# Reshaping a nanobody's interface with a tyrosine phosphatase

The starting design was a 116-residue nanobody set against a tyrosine-protein phosphatase from Amycolatopsis. Every structure and binding effect described here was computed rather than measured.

Target: MDRSRWVDWEGFFNARDLGGLPTRDGRVTRFGAFFRSAQPGFVTEAGWAAARAAGLRTVVDLRNAEEIREEAPPREITRLEIPLDDQEDAEFWRHIKENGLDGSPLYYRPFLARKANRCAALITALARAEPGVLFHCGAGRDRAGLTTLLVLSLAGVPAETIAEDYELSTRALVPLFARLGEPDQGPMIAVMLARHGTTARAAILATLGEFDARALLLEAGVEEADLDSIRDRLVA

Starting nanobody: QLQLVESGGGLVQAGGSMRLSCAASGTEKVKSKGWHRQAPGKQRELVAKIREDGTIYDDSVKGRFTISRDNTKNTVYLQMNSLKVEDTAVYYCAAFVLNRSLGQYWGQGTQVTVSS

The two are predicted to dock like this:
Amino acid sequence: MDRSRWVDWEGFFNARDLGGLPTRDGRVTRFGAFFRSAQPGFVTEAGWAAARAAGLRTVVDLRNAEEIREEAPPREITRLEIPLDDQEDAEFWRHIKENGLDGSPLYYRPFLARKANRCAALITALARAEPGVLFHCGAGRDRAGLTTLLVLSLAGVPAETIAEDYELSTRALVPLFARLGEPDQGPMIAVMLARHGTTARAAILATLGEFDARALLLEAGVEEADLDSIRDRLVA
Amino acid sequence: QLQLVESGGGLVQAGGSMRLSCAASGTEKVKSKGWHRQAPGKQRELVAKIREDGTIYDDSVKGRFTISRDNTKNTVYLQMNSLKVEDTAVYYCAAFVLNRSLGQYWGQGTQVTVSS
Repeated sequence: MDRSRWVDWEGFFNARDLGGLPTRDGRVTRFGAFFRSAQPGFVTEAGWAAARAAGLRTVVDLRNAEEIREEAPPREITRLEIPLDDQEDAEFWRHIKENGLDGSPLYYRPFLARKANRCAALITALARAEPGVLFHCGAGRDRAGLTTLLVLSLAGVPAETIAEDYELSTRALVPLFARLGEPDQGPMIAVMLARHGTTARAAILATLGEFDARALLLEAGVEEADLDSIRDRLVA
Repeated sequence: QLQLVESGGGLVQAGGSMRLSCAASGTEKVKSKGWHRQAPGKQRELVAKIREDGTIYDDSVKGRFTISRDNTKNTVYLQMNSLKVEDTAVYYCAAFVLNRSLGQYWGQGTQVTVSS
């Protein structure tokens, strides 16, 4: 309660610690283990220094190759490229787009069903990265939101808390859109979700309703020790 | 892939003028193009941007800077008039691609130095 999840590292947007969240077994997630954010294109030298001082050691970039510009962190911070989307599967993504599922959590269920191997590769990389791990995408909302959903589920964080964390991105992205000189996306996303009879919160809760992250990831080939490592960093 | 190449920077006296150019190459469809700048010890900040729905300028440059484009050359220009010492910065061409993510592409930057 007393420690903020929001980081004040200059130039990071939509950026927060995954610490301070309640688990179902009465524990609280640890600060400094995992962070999420938007793309780091505005991060300053001072922002990287603040992140490193806070314990950041590894940055995991979830973006596709064509989204990436040269924005290397300082040499003391390891950068890993782990593209999540499997964008080469044009049929899958055409289906997602045609049904209006992209740009919100509505694509999570079909993605988890069909791309568990990508989730497995990501979780394995997170487990083995030098601790103090930040993962990001473009906005830090949807691919980072799915990553957060998996990580917090493994730590035993309740579905309602995971949904509340996702919802933080709507307001937290306003400053990024202002810095980019682009219109805020929140209203348009809300309209699209309403056309599906839902909200971002409800879509996250529906995804988590009969969801067992550990079972999914074990079946997809993640080693038990790697799943334990992620959980233990958050709640040991 | 999208590549952005800036030109036109350099040294200019206060009150003078300078024009920056940014040529874009690649197959990505660009939603908007513009310029940001970064003064020493400061964050990279928006200067001007051409979007589909219009042009925007930072308040500190309104009336002095003009952004324009030549779509046949895939080039954007920044005409900077009545330059002030506080305009000294590295100027970055920026292109925003609205695909499945919020893709911001940057040029290498060009130094503009305004002397008193």

Numbering is sequential along each chain, not by an antibody scheme, and residues belong to the binder unless marked as the target's.

The nanobody gripped the target's Arg179 to Pro183 stretch. His36, Lys49 and Arg51 hydrogen-bonded to its backbone, while Ser32 and Lys49 engaged target Glu182. In CDR3, Leu102 rested on target Gly138, Ala139 and Phe177, and Arg100 formed a salt bridge with target Asp85, close to the target's like-charged Arg143. Each step was compared with the parent, the best design up to that point.

## CDR3 and the neighboring CDR2

The Asn99Phe+Leu102Phe variant's affinity was estimated to be lower than the parent's. Asn99 had no steady partner, and its replacement only grazed target Asp102, probably leaving much of the ring exposed. Phe102 kept target Ala139 but traded target Gly138 and Phe177 for Leu180.

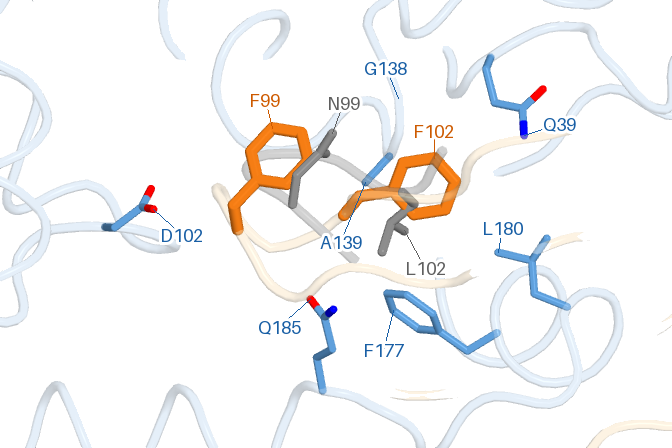
Asn99Phe+Leu102Phe near target Asp102, Ala139, Phe177 and Leu180, with old side chains gray, new ones orange and target residues blue. Only one of the repeated predictions is pictured each time, with dashes for its possible hydrogen bonds; the text follows the consensus of the predictions, so the two can differ.

Predicted binding strength for Arg51Tyr+Asn99Phe+Leu102Phe seemed far lower than for the parent. No reliable pose emerged. Only Arg51Tyr separated this step from the last, suggesting that arginine's contacts with target Gly181 and Pro183 had helped seat the nanobody.

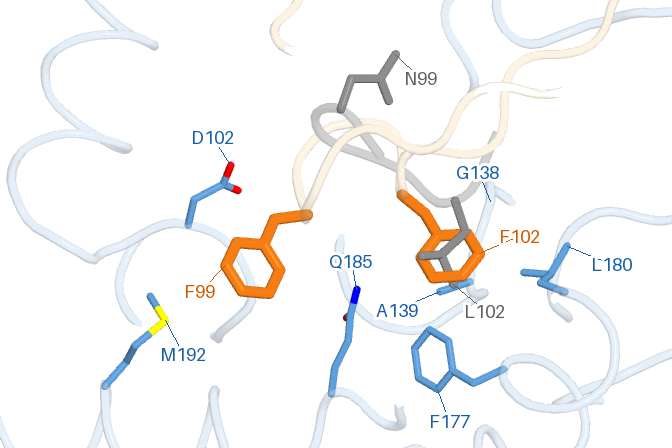
The Asn99Phe and Leu102Phe swaps, with target Asp102, Ala139, Phe177 and Met192.

The computed binding call for Arg51Tyr+Phe96Thr+Leu102Phe was a large loss. All three original residues had touched the target, with Phe96 lying against target Glu182. The new pose was too uncertain to show what replaced those contacts.

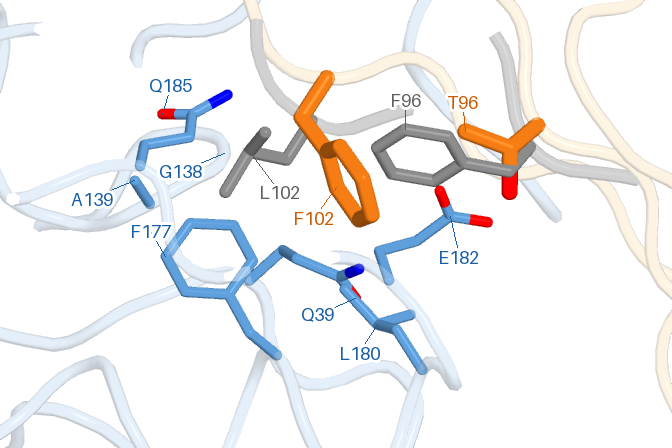
Phe96Thr and Leu102Phe laid onto the parent's pose, beside target Phe177, Leu180 and Glu182.

Ile56Thr+Arg100Trp was predicted to perform worse than the parent. Trp100 hydrogen-bonded to target Asp102 and spread over target Met188, Ile189 and Met192, but the salt bridge disappeared, and Thr56 lost isoleucine's contact with target Gly181. The added hydrophobic packing apparently did not cover the pair's costs.

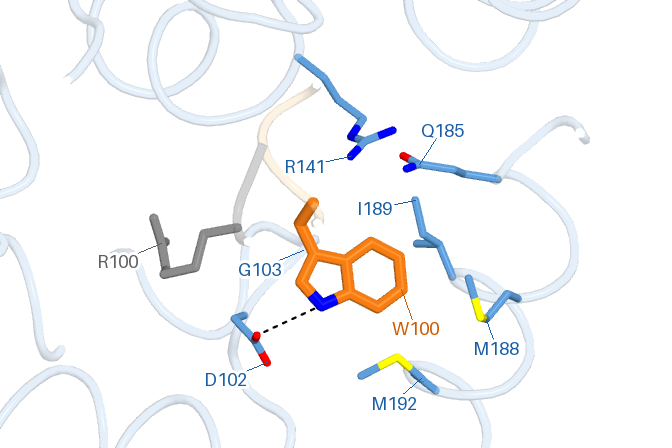
Arg100Trp, with the parent laid onto the new pose, among target Asp102, Met188, Ile189 and Met192.

In the modelled complex, Asn99Phe+Arg100Pro bound more favorably than the parent. Phe99 now lay against target Trp93 and Lys97. Pro100 gave up the salt bridge but also met target Trp93, and its backbone hydrogen-bonded to that of target Gly103. Proline removed a positive charge near target Arg143 and may have shaped the loop so that Phe99 found partners, though neither swap was tested alone. This variant became the parent.

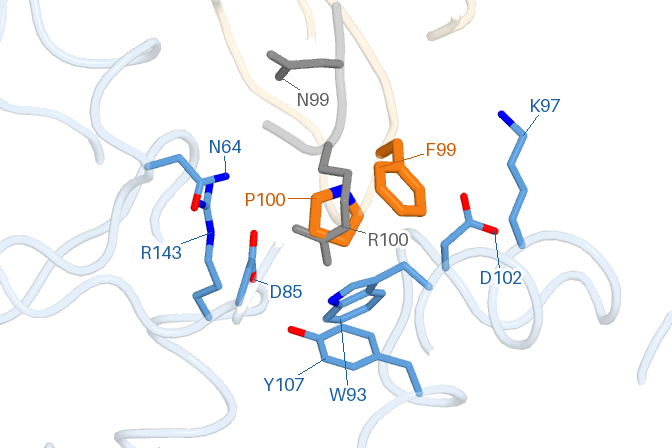
Asn99Phe+Arg100Pro, with target Asp85, Trp93, Lys97 and Arg143.

Predicted engagement of the target by Leu98Tyr+Leu102Phe+Gly103Gln intensified. Where Leu98 had touched target Met188, Tyr98 hydrogen-bonded to target Glu182 and leaned on target Gln185. Position 102 extended its reach from target Phe177 to Ala139, Leu180, Glu182 and Gln185 as well. Gly103 had only brushed target Glu67, whereas Gln103 hydrogen-bonded to target Arg143. Leu102Phe had featured in earlier losses, so its value may depend on the surrounding loop. All three swaps were carried forward.

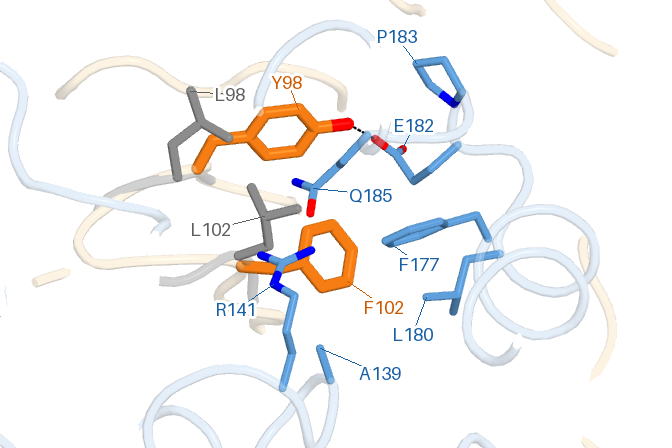
Leu98Tyr and Leu102Phe, with target Ala139, Phe177, Leu180, Glu182 and Gln185.

## Around the target's Leu180 and Gly181

Affinity for Arg51Tyr+Glu52Asp was estimated to be below that of this new parent. Tyr51 preserved the hydrogen bond to the target's Gly181 backbone but left target Pro183, and Lys49 lost its packing against target Glu182. Neither acid at position 52 made steady contact, which points to arginine's removal as the likelier cause.

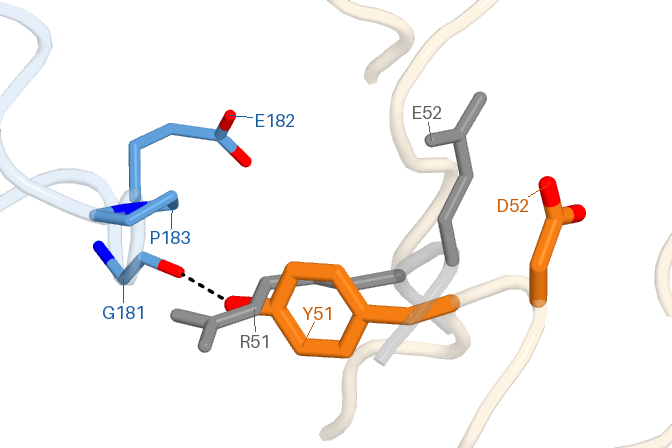
Arg51Tyr+Glu52Asp beside target Gly181, Glu182 and Pro183.

Modelled binding for Lys31Asp+Phe96Ile seemed weaker than for the parent. The smaller Ile96 retained target Glu182 but not Leu180, and Phe99 shifted from target Trp93 and Lys97 to Gly103, Met188 and Ile189. Position 31 had no steady partner either way, so the contacts do not reveal what its charge reversal did.

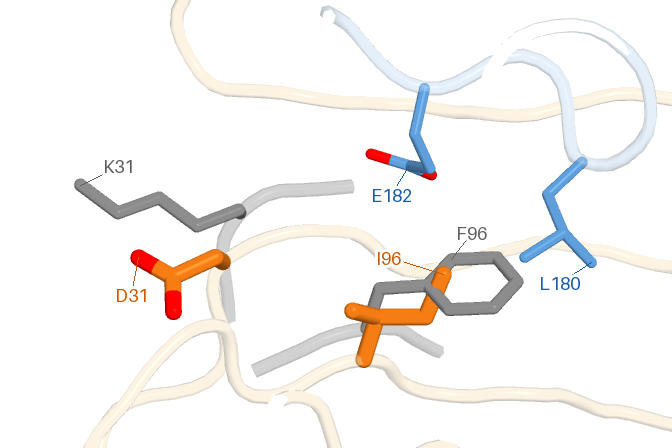
Lys31Asp+Phe96Ile, with target Leu180 and Glu182.

For Arg51Tyr+Gln104Leu, the binding prediction was a large loss. Gln104 had hydrogen-bonded to target Gln39 and the backbone of target Gly138. Leucine's side chain can make neither bond and kept only target Leu180, while Tyr51 again missed target Pro183.

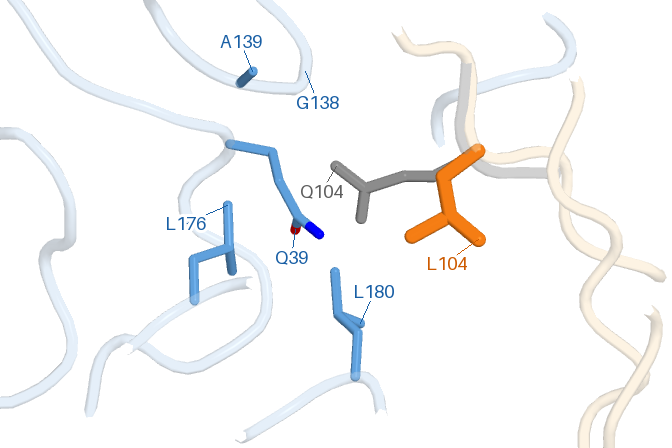
Gln104Leu among target Gln39, Gly138 and Leu180.

Glu28Gly+Arg51Tyr+Gln104Leu performed far worse than the parent in the predictions. Positions 51 and 104 shed the same contacts as before, and Gln103 lost its bond to target Arg143. Position 28 made no steady contact as either residue, and glycine there brought no rescue.

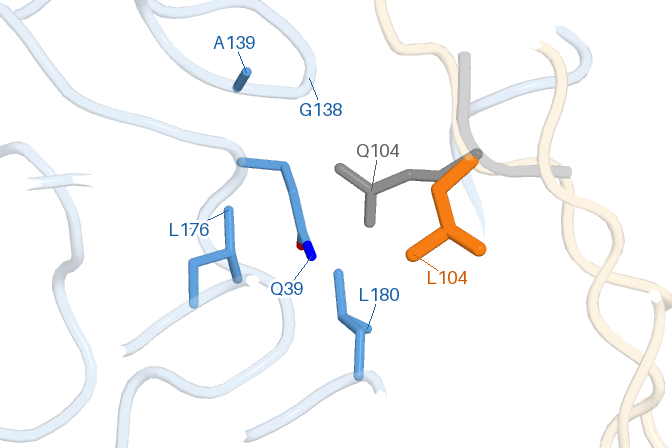
Gln104Leu in the triple variant, with target Gln39, Ala139 and Leu180.

## Along CDR3 and its CDR2 flank

The affinity of Phe99Ala+Ser101Tyr+Gln104Ser was estimated to be lower than the parent's. Tyr101 kept serine's contact with target Asp142 and added hydrogen bonds to target Asp85 and Arg143. However, Ala99 no longer reached target Trp93 or Lys97, and Ser104 held only its bond to target Gln39. The lost packing may have outweighed the new polar contacts.

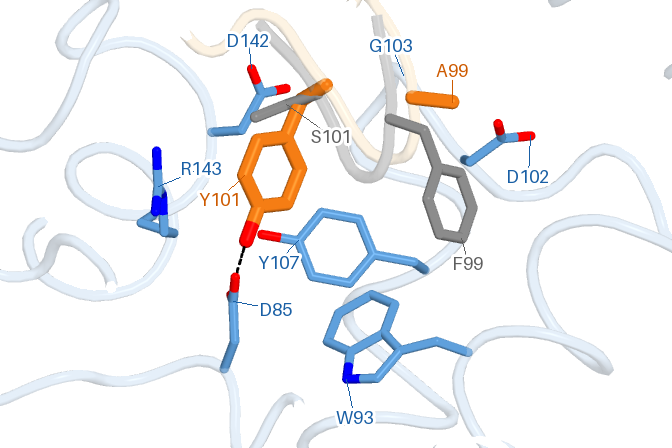
Phe99Ala and Ser101Tyr, with target Asp85, Trp93, Asp142 and Arg143.

Computed binding strength for Lys49Asp+Tyr98Trp+Tyr105Glu appeared far below the parent's. The nanobody adopted a different pose. Asp49 lost lysine's salt bridge to target Glu182, Trp98 exchanged a hydrogen bond to that same residue for packing around target Met188, and Glu105 left target Glu66 and Glu67. Both new acids replaced residues that had faced target acids, making repulsion a plausible explanation.

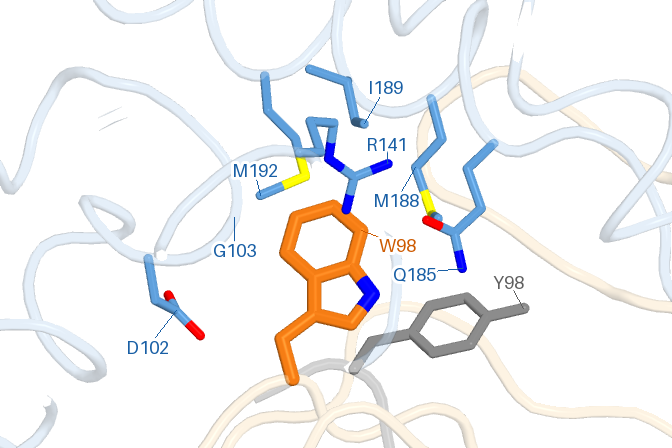
Tyr98Trp, with target Asp102, Gln185, Met188 and Ile189.

The predicted binding call for Ile56His+Phe102Glu+Gln104His was a steep loss. Glu102 gained a salt bridge to target Arg141 but surrendered the ring's contacts with target Leu180, Glu182 and Gln185. Burying a charge beside target Ala139 and Phe177 may have cost more than the bridge returned. His104 also lost the bond to target Gly138, and His56 a faint contact with target Gly181.

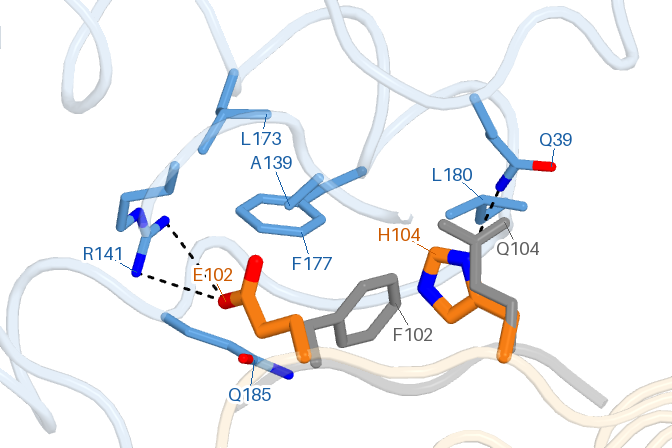
Phe102Glu and Gln104His, with target Gln39, Arg141, Phe177 and Leu180.

Pro100Val+Phe102Leu+Tyr105Asn was predicted to fare much worse than the parent. Val100 lost proline's hold on target Trp93 and Gly103, Leu102 retreated to target Gly138, Ala139 and Phe177, and Asn105 kept target Glu66 but not Glu67. Removing three rings probably left the loop looser and less well packed.

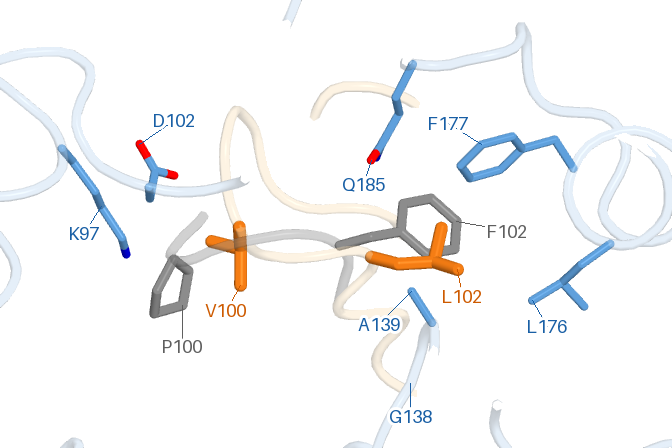
Pro100Val and Phe102Leu, with target Lys97, Asp102, Ala139 and Phe177.

## CDR1 and CDR3

In the modelled complex, Lys33Met+Phe96Ile+Gln104Leu bound more favorably than the parent. Ile96 retained both target Leu180 and Glu182, and Leu104 lay against target Gln39 and Leu180 without glutamine's hydrogen bonds. Position 33 had no steady contact before or after. Elsewhere, Gln1 reached target Asn64, and Glu28 and Pro100 met target Gln87, although Gln43 lost hydrogen bonds. Phe96Ile and Gln104Leu had each appeared in losing combinations, and the contacts do not fully explain the reversal. This variant became the parent.

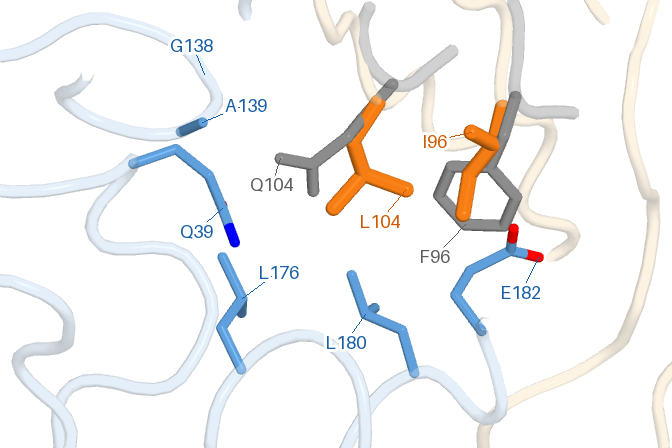
Phe96Ile and Gln104Leu, with target Gln39, Leu180 and Glu182.

Predicted engagement by Ser32Thr+Tyr98Ile+Pro100Glu waned sharply. Thr32 preserved the hydrogen bond to target Glu182, but Ile98, lacking a hydroxyl, lost its own. Glu100 made only glancing contacts in place of proline's packing on target Gln87 and Trp93, and Phe99 also left that tryptophan, suggesting that the loop's tip had come unseated.

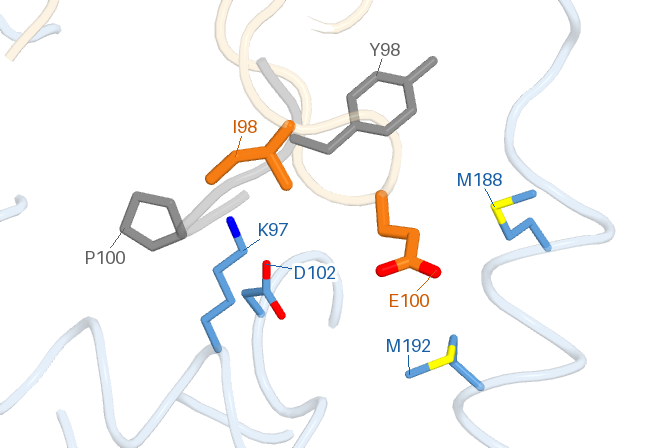
Tyr98Ile and Pro100Glu, with the parent laid onto the new pose, near target Lys97, Asp102, Met188 and Met192.

## The whole interface

The best design was Lys33Met+Phe96Ile+Leu98Tyr+Asn99Phe+Arg100Pro+Leu102Phe+Gly103Gln+Gln104Leu. It was predicted to bind far better than the starting nanobody, with a confidently modelled interface.

Final nanobody: QLQLVESGGGLVQAGGSMRLSCAASGTEKVKSMGWHRQAPGKQRELVAKIREDGTIYDDSVKGRFTISRDNTKNTVYLQMNSLKVEDTAVYYCAAIVYFPSFQLYWGQGTQVTVSS

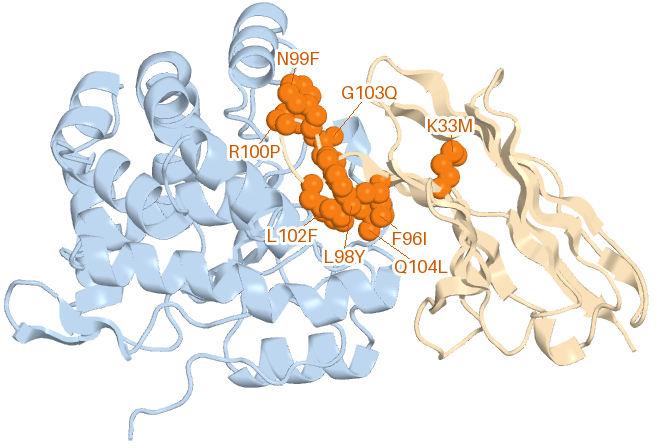
The final complex, with the target pale blue, the binder pale orange and side chains that differ from the start as orange spheres.

The predictions favored a polar grip on the target's Leu180 to Pro183 stretch: positive Lys49 and Arg51, with hydroxyls at positions 32 and 98 for target Glu182. In CDR3, they favored an aromatic residue at 99 and proline at 100 against target Trp93, phenylalanine at 102 over target Ala139 and Phe177, and a polar glutamine at 103. Aliphatic side chains at 96 and 104 suited target Leu180 when introduced together with Met33, while Tyr105 covered target Glu66 and Glu67. All the gains came as combinations, so these preferences are best applied together.

The predictions disfavored variants with tyrosine at 51, acids at 49, 100, 102 or 105, or smaller side chains in place of the established rings at 98, 99 and 102. A new salt bridge or hydrogen bond was no assurance of better predicted binding when existing packing was lost along the way.